# Sequence changes in a nanobody against a SEC-C domain-containing protein

## The starting design and how it sits

The starting design is a nanobody modelled against a SEC-C domain-containing protein from Bacillota. Every structure and every verdict on binding in this document is calculated by a model; nothing here has been measured, and whether any design really binds is unknown. Residues are numbered sequentially along each chain, not by an antibody scheme.

Target sequence: MAIYNDWQNLVENLTEEQSDYFRREYYDKEEALYKVVLGMYPKPLEGRFDQLCDEYDFEPVMFCGFIDGINSSLKTPYEMKKIRINSRLKFELDYEALYYNMLEAKADWLYNLPEWDAILSSEQRRAIVRKRNEEKRAVSTKIDRNAPCPCGSGKKYKKCCGANV

Starting design: QVQLQESGGGLVQAGGSLRLSCAVSGSVSRIIAMGWYRQAPGKQREFVASITSRGNIKYRDSVKGRFTISRDNAKNTVYLQMNSLKPEDTAVYYCNARDYRGGPGFRIDVYWGQGTQVTVSS

Co-folded model of the target and the binder:
């Protein structure tokens, strides 16, 4: 059976109130596991799905959520629907992509982890921040001048954030 | 950058029908649910109907049997067919969409439309 379907069901049916509670519970387990993953640098965390769940105190559905989250930062992403409780996993990471993805998620509890110090220098991390900021600025300059301003003011871009362009 | 645009509102006689549409445009990752809410003047916004990407549907009790929600997944568009309309259905109807943004520290972004007026005259 595809555990990923259970994760999708869980996420799709959360109420706003349940979402806040669930995210807090999930984030604590996620942070703890990222400390392990980063602390093992450069060795990848690996093992069977069910054994990793037991070792790191994850329910299978939540661990599937963790894999879904780290997937875009793996050198070779998994097909989520093929993951089973007996699947063998190996988290071979692109660490710059992982840091970038943590910034994109605004996950300061993750990208501020001290374990990063042994993986990416301060200069490397600042470069990733600059790259992200440049990409956001480039998207902003492609905005139709007559479109609603992305700041949420309700004004046209040309009469708000784009007035001095 | 994500925008929801409602359409299909208007003035209708009691007992009549309207079909609302809501289309999502812009950069989304994966829309996992869409729904309709309504707000009459001086009242709080209330839930009307929702549909998930897997097809699970919910309705407010007062609209069951009269309203039908449906979704075109290929177009990221949700519809609300409103039959047997009553004056108490008069409200601004808002659609929303829940966008699952996977990644470390996953999140679900909620986007709202600007609303479309539905007026049911007696």
């Amino acid at each position: 059976m595809a555990i990923y379907n259970d994760w999708q069901n869980l996420v799709e049916n959360l109420t706003e109130e349940q979402s806040d509670y669930f995210r807090r519970e999930y984030y604590d387990k996620e942070e703890a596991l990222y400390k392990v993953v980063l602390g093992m640098y450069p060795k990848p965390l690996e093992g069977r799905f069910d054994q990793l769940c037991d070792e790191y105190d994850f329910e299978p559905v939540m661990f599937c959520g963790f894999i879904d989250g780290i997937n875009s930062s793996l050198k070779t992403p998994y097909e989520m629907k093929k993951i089973r409780i007996n699947s063998r996993l190996k988290f071979e990471l692109d660490y710059e992509a992982l840091y970038y993805n943590m910034l994109e998620a605004k996950a300061d509890w993750l990208y501020n982890l001290p374990e990063w110090d042994a993986i990416l220098s301060s200069e490397q991390r600042r470069a990733i921040v600059r790259k992200r900021n440049e990409e956001k600025r480039a998207v902003s300059t492609k905005i139709d001048r007559n479109a609603p301003c992305p700041c949420g003011s309700g004004k046209k871009y040309k009469k708000c954030c784009g007035a001095n362009v | 950058q994500v925008q929801l645009q409602e359409s299909g509102g208007g003035l209708v006689q009691a007992g009549g029908s309207l079909r609302l549409s809501c289309a999502v445009s812009g950069s989304v990752s994966r829309i996992i649910a869409m729904g309709w809410y309504r707000q009459a003047p001086g009242k709080q916004r209330e839930f009307v109907a929702s549909i998930t990407s897997r097809g699970n549907i919910k309705y407010r009790d007062s609209v069951k049997g009269r309203f039908t929600i449906s979704r075109d997944n290929a177009k990221n568009t949700v519809y609300l067919q409103m039959n047997s309309l009553k004056p108490e259905d008069t409200a601004v109807y808002y659609c929303n969409a829940r966008d699952y943004r996977g990644g470390p520290g996953f999140r679900i972004d909620v986007y709202w439309g600007q609303g479309t007026q539905v007026t049911v005259s007696s």

The nanobody sits mainly against helices of the target, with CDR3 at the center. Its Phe106 lies among target Trp7, Phe22 and Tyr26, and Pro104 rests against target Tyr34, Asn101 and Met102. Tyr100 contacts target Trp7 and Val11 and hydrogen-bonds to Trp7 and Asp68. The backbone of Gly105 hydrogen-bonds to target Glu30. At the edge, Arg30 in CDR1 and Ser53 and Arg54 in CDR2 hydrogen-bond to target Tyr4, Glu12 and Asn9, respectively, while Arg98 in CDR3 hydrogen-bonds to the backbone of target Leu14.

## R54T/P104L/F106Y

This design shortens Arg54 in CDR2 and changes two CDR3 residues, Pro104 and Phe106. It is predicted to destabilize the complex strongly, and the starting design remains the best design so far. The model finds no reliable placement for the variant, so the new contacts cannot be read. One possible factor is the hydroxyl that F106Y brings to a largely aromatic pocket, but the swaps are not separated.

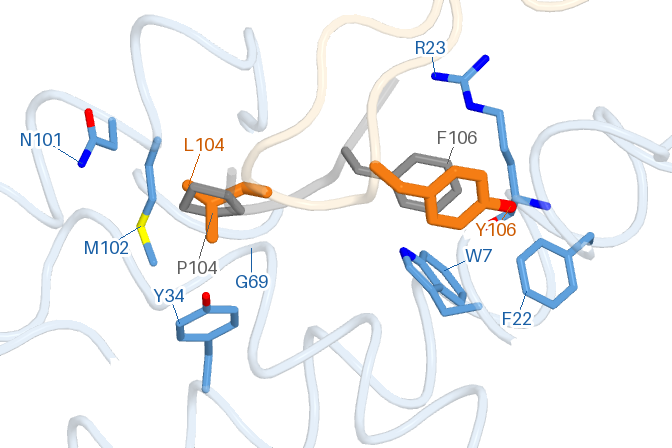
Close-up of F106Y and P104L, with the old side chains gray, the new ones orange and target residues including Trp7, Phe22, Tyr34 and Met102 blue. Each close-up shows one of several predicted models, with close polar atoms joined by dashes; the text counts only contacts that most of the models share.

## V28F/G102P

Here Val28 in CDR1 becomes phenylalanine and Gly102 in CDR3 becomes proline. Predicted binding is stronger, and both swaps are carried forward. Neither original residue has a steady target contact. Phe28 still has none, whereas Pro102 now rests against target Asp68. Proline is also stiffer than glycine, which may help hold the loop, though the share owed to each swap is unknown.

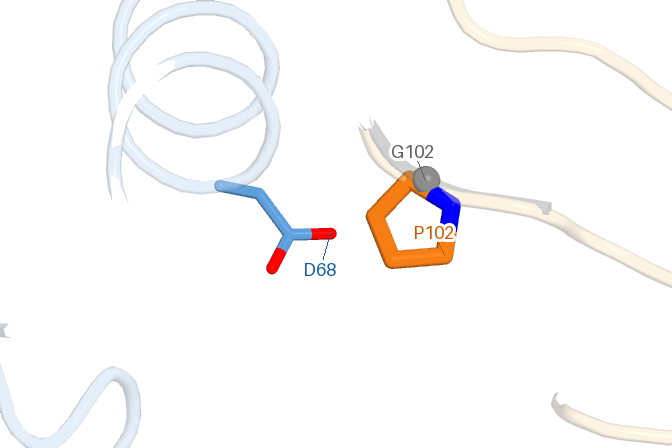
Close-up of G102P beside target Asp68.

## Y100A/G103S/F106I

All three swaps fall in CDR3: Tyr100 is cut back to alanine, Gly103 gains a small polar side chain, and Phe106 becomes isoleucine. The design is inferior by the score, a plain predicted loss, and is set aside. Ala100 loses the hydrogen bonds to target Trp7 and Asp68 and keeps only a marginal contact with Val11. Ile106 still reaches target Trp7, Phe22, Tyr26 and Tyr27, but its backbone hydrogen bond to Tyr27 is gone. Ser103 stays peripheral. A new salt bridge from Arg30 to target Glu12 does not make up the difference. The loss of tyrosine's ring and hydroxyl is a likely contributor.

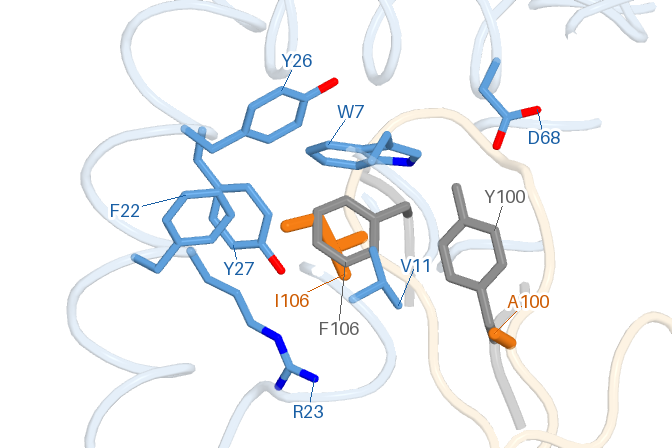
Close-up of F106I and Y100A, with target Trp7, Phe22, Tyr27 and Asp68 among the residues drawn.

## Y100R/G105P

Two CDR3 residues change: Tyr100 to arginine and Gly105 to proline. The pair is predicted to impair binding severely, so neither is kept. Arg100 does form a salt bridge with target Asp68, but the contact with target Trp7 disappears. Pro105 touches target Ala105, Ala107 and Leu110 while losing the backbone hydrogen bond to Glu30; the backbone of neighboring Phe106 picks up a bond to Glu30 instead. Pro102 also leaves Asp68. A plausible reading is that the charge pair does not replace what the aromatic ring gave.

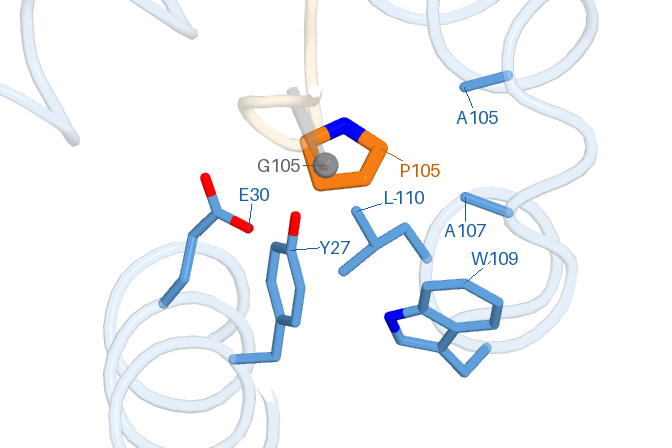
Close-up of G105P, with target Glu30, Ala107, Trp109 and Leu110 among the residues drawn.

## I32V/P104F

Ile32 in CDR1 is trimmed to valine, and Pro104 in CDR3 is enlarged to phenylalanine. This design is predicted to improve binding and becomes the best design so far. Phe104 keeps target Tyr34, Asn101 and Met102 and adds Leu98, Ala105 and Leu110, along with a backbone hydrogen bond to Glu30. Val32 keeps target Glu12 but gives up Val11. Elsewhere, Arg98 gains contacts with target Glu12, while Ser53 loses its hydrogen bond to that residue and Phe106 its backbone bond to Tyr27. The larger aromatic surface at 104 probably helps, although I32V is not tested apart from it.

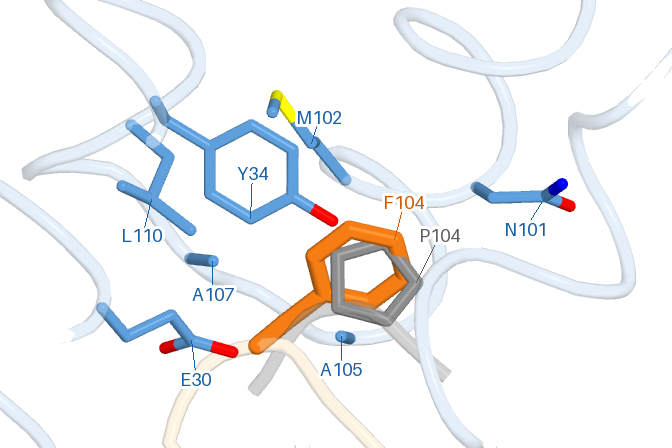
Close-up of P104F, with target Tyr34, Met102, Ala105 and Leu110 among the residues drawn.

## N56R/Y100F/R107D

This design puts arginine at Asn56 in CDR2, removes the hydroxyl of Tyr100 and reverses the charge of Arg107, both in CDR3. Predicted binding is much weaker, and the previous best stands. Some contacts are gained: Arg56 hydrogen-bonds to target Asn13, and Asp107 forms a salt bridge with target Arg23. Phe100 still lies against target Trp7 and Val11, but without a hydroxyl it cannot keep the hydrogen bonds to Trp7 and Asp68, which may be part of the cost. Val32 and Arg98 also lose their packing against target Glu12, and Ile108 its contact with Val11.

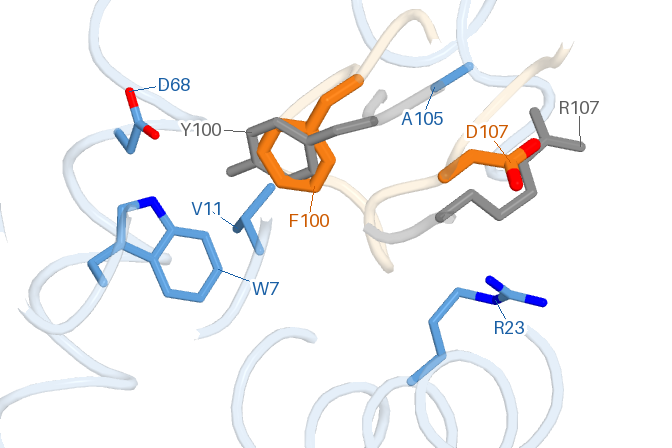
Close-up of Y100F and R107D, with target Trp7, Val11, Arg23 and Asp68 among the residues drawn.

## R98N/Y100F/F104R

Three CDR3 residues change together: Arg98 to asparagine, Tyr100 to phenylalanine and Phe104 to arginine. The result is predicted to destabilize the complex by a wide margin, and nothing is carried forward. Before the change, Arg98 hydrogen-bonds to the backbone of target Glu12 and Leu14, and Phe104 fills a mostly nonpolar pocket. No trustworthy arrangement emerges afterward. A charged side chain in that pocket is a reasonable suspect, but not the only one.

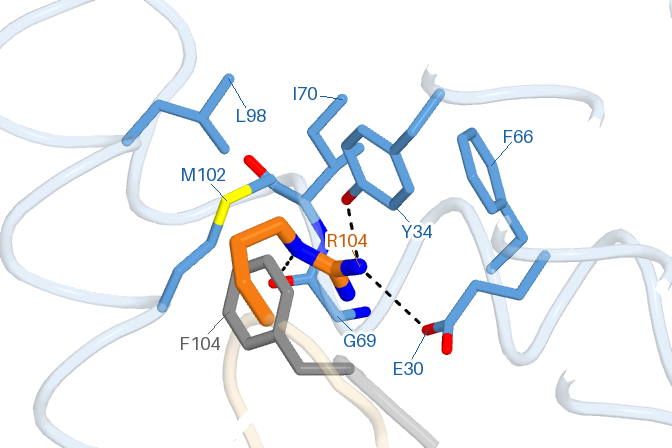
Close-up of F104R, with target Tyr34, Phe66, Leu98 and Met102 among the residues drawn.

## Y100R/G103S/G105A

Again within CDR3, Tyr100 becomes arginine, and Gly103 and Gly105 each gain a small side chain. By the score, the design is far inferior in predicted binding, and it is dropped. Tyr100 had bonded to target Trp7 and Asp68, Gly103 had sat lightly near Tyr26 and Glu30, and Gly105 had bonded to Glu30 through its backbone. With no dependable model of the variant, the contacts do not show which swap matters most.

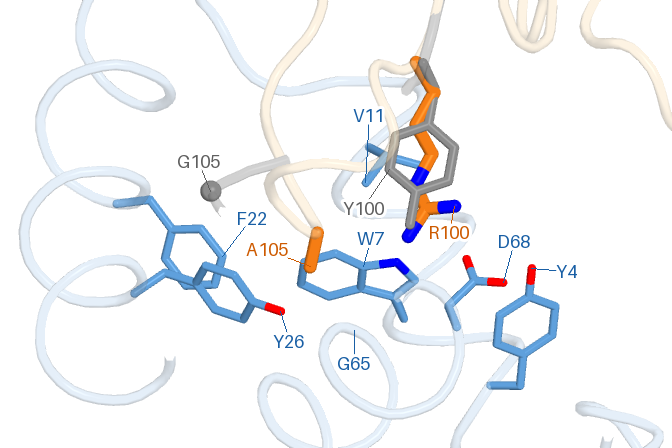
Close-up of Y100R and G105A, the variant laid onto the earlier design's pose, with target Trp7, Val11 and Asp68 among the residues drawn.

## R30H/V32H/T52N

Histidine replaces both Arg30 and Val32 in CDR1, and asparagine replaces Thr52 in CDR2. The computed outcome is a large loss of binding, so the best design so far is unchanged. Arg30 had hydrogen-bonded to target Tyr4 and formed a salt bridge with Asp68; Val32 and Thr52 had both rested against Glu12. The variant's placement is too uncertain to interpret. Histidine, often uncharged, may be a weaker partner for Asp68 than arginine.

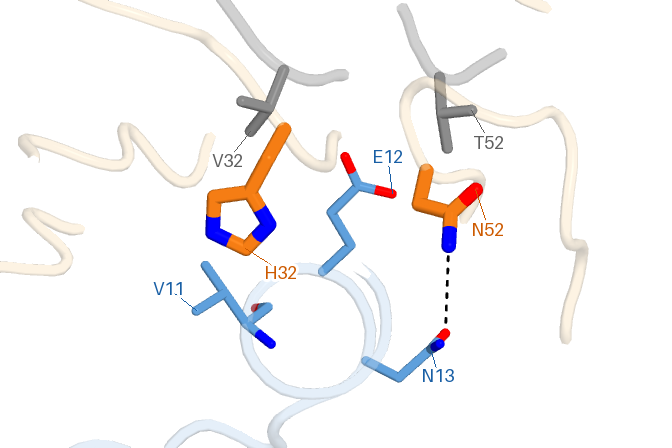
Close-up of V32H and T52N, with target Val11, Glu12 and Asn13 drawn.

## T52Y/Y100A/G103H

This design enlarges Thr52 in CDR2 and Gly103 in CDR3 while reducing Tyr100 to alanine. It is predicted to destabilize the complex strongly and is not adopted. Alanine has neither the ring that met target Trp7 and Val11 nor the hydroxyl that bonded to Asp68, a likely part of the loss. The two larger side chains cannot be judged, because the model gives no clear position for them.

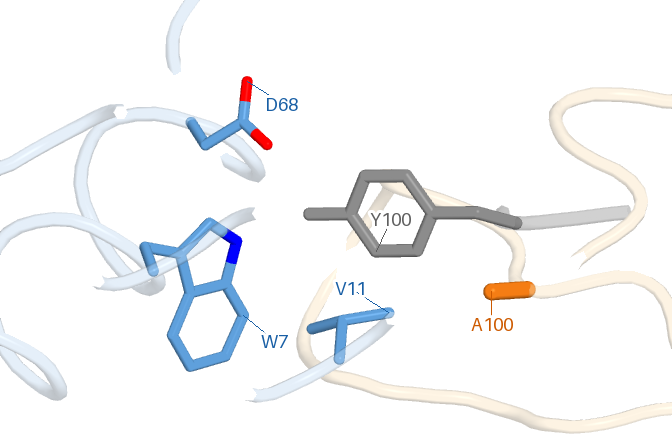
Close-up of Y100A, with target Trp7, Val11 and Asp68 drawn.

## T52R/G103H

Thr52 in CDR2 becomes arginine, and Gly103 in CDR3 becomes histidine. Predicted binding is far weaker, and the parent design stays in place. Yet the new side chains do find partners: Arg52 forms a salt bridge with target Glu12 and a hydrogen bond to Asn13, and His103 hydrogen-bonds to Ser72. The whole nanobody shifts, however. Arg98 loses its contacts with target Glu12, and the backbone of Phe104 loses its bond to Glu30. The added bulk may force this movement.

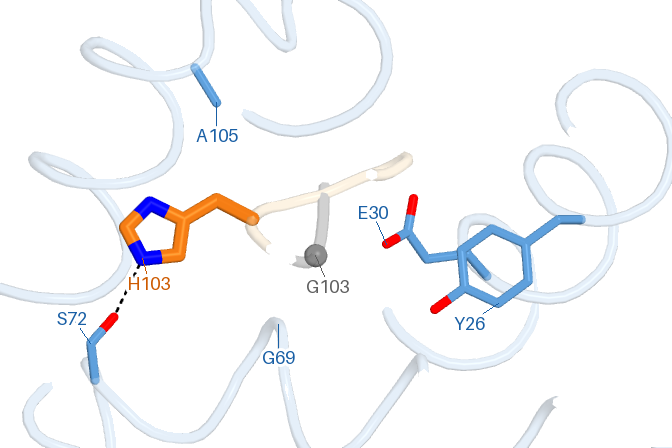
Close-up of G103H, with target Tyr26, Glu30, Gly69 and Ser72 among the residues drawn.

## S53A/Y100D

Ser53 in CDR2 loses its hydroxyl, and Tyr100 in CDR3 becomes aspartate. The pair is predicted to impair binding greatly, and neither swap is retained. Ser53 had only a slight contact with target Glu12, whereas Tyr100 was well engaged with Trp7, Val11 and Asp68. No settled pose is available for comparison, but a negative charge at 100 would probably be unwelcome near target Asp68.

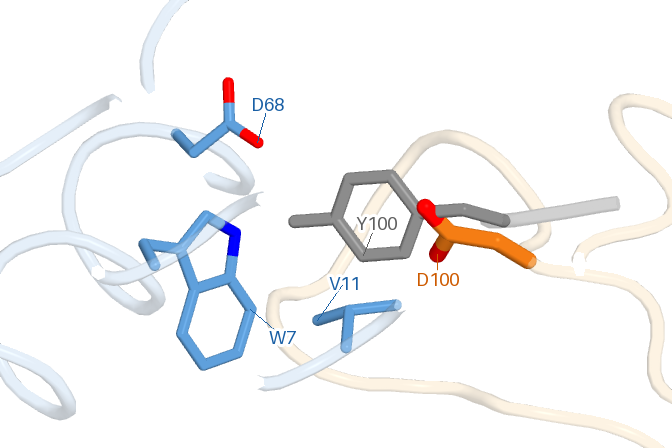
Close-up of Y100D, with target Trp7, Val11 and Asp68 drawn.

## R54W/R98N/G105S

Tryptophan replaces Arg54 in CDR2, while Arg98 and Gly105 in CDR3 become asparagine and serine. This combination is much inferior by the score that predicts binding, and it goes no further. Arg54 had formed a salt bridge with target Glu12 and a hydrogen bond to Asn9, and Arg98 had also leaned on Glu12. Losing positive charge beside this acidic residue may hurt, but the variant's own contacts are unresolved.

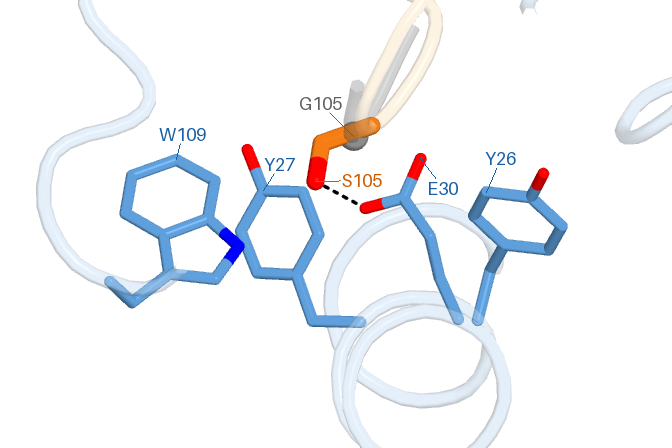
Close-up of G105S, with target Tyr26, Tyr27, Glu30 and Trp109 drawn.

## G105Q/D109E/V110D

Three swaps at the end of CDR3 give Gly105 a long polar side chain, lengthen Asp109 and make Val110 acidic. The design is superior by the score, with stronger predicted binding, and all three swaps join the best design so far. Gln105 keeps the backbone hydrogen bond to target Glu30 and adds contacts with Tyr27 and Trp109, a gain in surface that may explain some of the improvement. The backbone of Phe106 bonds to target Tyr27 again. Glu109 and Asp110 have no steady target contact, so their share is unclear.

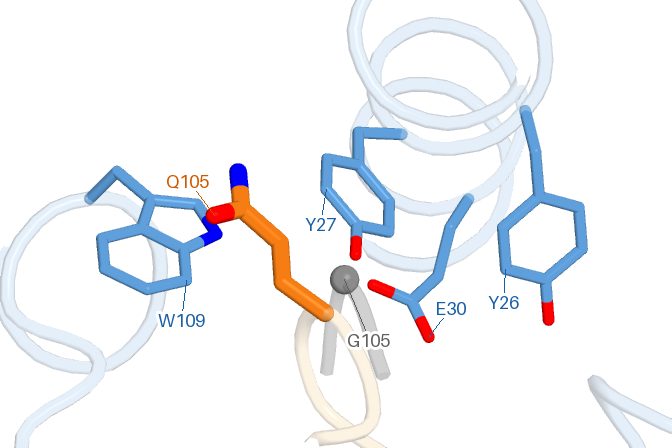
Close-up of G105Q, with target Tyr26, Tyr27, Glu30 and Trp109 drawn.

## R98Y/G103I

In CDR3, Arg98 becomes tyrosine and Gly103 becomes isoleucine. The swaps are predicted to weaken the complex substantially, and the parent is kept. Ile103 gains contacts with target Gly69 and Asn101, but Tyr98 has no steady contact where Arg98 had hydrogen-bonded to the backbone of Val11, Glu12 and Leu14. Tyrosine's lack of positive charge beside Glu12 fits that loss.

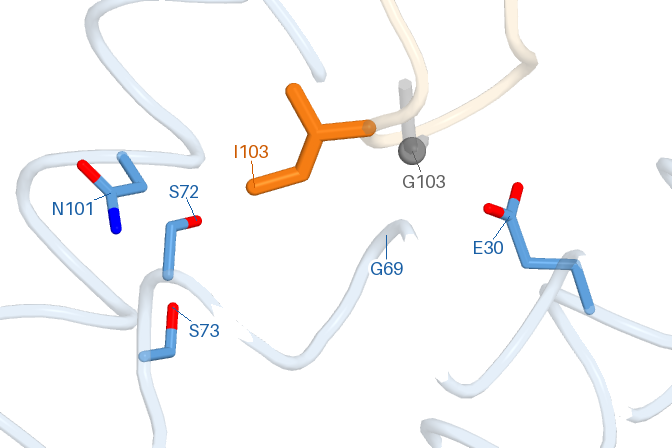
Close-up of G103I, with target Glu30, Gly69, Ser72 and Asn101 among the residues drawn.

## R30F/R98M/R101A

Three arginines are replaced: Arg30 in CDR1 by phenylalanine, and Arg98 and Arg101 in CDR3 by methionine and alanine. Predicted binding falls sharply, and the swaps are rejected. Arg30 had paired with target Asp68, Arg98 had engaged Glu12 and nearby backbone, and Arg101 had rested against Ala105. No firm pose replaces these contacts. The uncharged substitutes cannot form the lost salt bridge, which may be one cause.

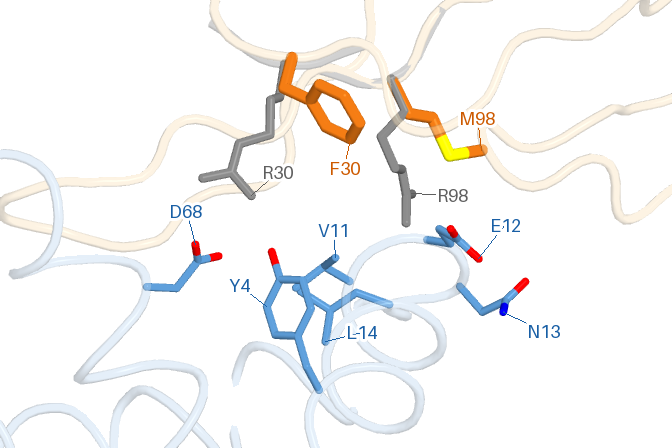
Close-up of R98M and R30F, the variant laid onto the earlier design's pose, with target Tyr4, Glu12, Leu14 and Asp68 among the residues drawn.

## The final design

The best design overall carries V28F, I32V, G102P, P104F, G105Q, D109E and V110D. Its predicted binding is far stronger than that of the starting design, and its modelled interface is confident.

Final design: QVQLQESGGGLVQAGGSLRLSCAVSGSFSRIVAMGWYRQAPGKQREFVASITSRGNIKYRDSVKGRFTISRDNAKNTVYLQMNSLKPEDTAVYYCNARDYRPGFQFRIEDYWGQGTQVTVSS

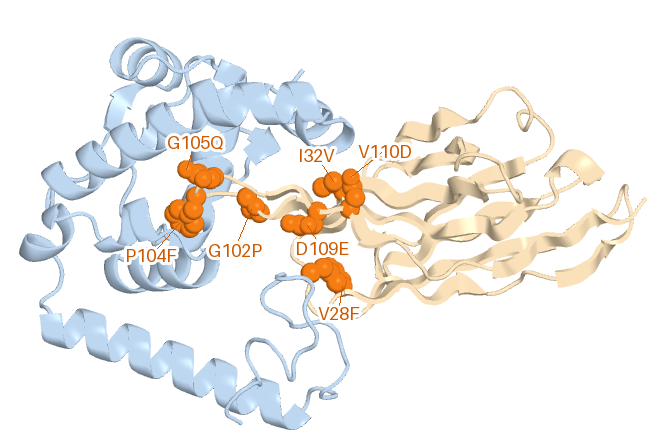
The whole final complex, with the target pale blue, the binder pale orange and the side chains that differ from the start shown as orange spheres.

## What this target wants from a binder

The predictions favor an aromatic center in CDR3. Phe106 suits the pocket formed by target Trp7, Phe22, Tyr26 and Tyr27; both tyrosine and isoleucine there accompany losses. Phenylalanine at 104 accompanies a gain, while leucine and arginine accompany large losses. Tyrosine at 100 combines ring contacts with hydrogen bonds to target Trp7 and Asp68, and no design that replaces it does better.

Around that center, the predictions favor positive charge facing acidic target residues: Arg30 near Asp68, and Arg54 and Arg98 near Glu12. Every design that removes one of these arginines is predicted to bind much more weakly. A new charge pair is no guarantee, as Y100R and T52R show.

Small residues also appear useful at some positions. Serine, histidine and isoleucine at 103 all accompany losses, so glycine is the safer choice, as is threonine at 52. Position 105 accepts glutamine, but proline, alanine and serine appear only in weaker designs.

These lessons remain tentative because every design changes several residues at once. The contributions of Phe28, Val32, Glu109 and Asp110 are especially uncertain.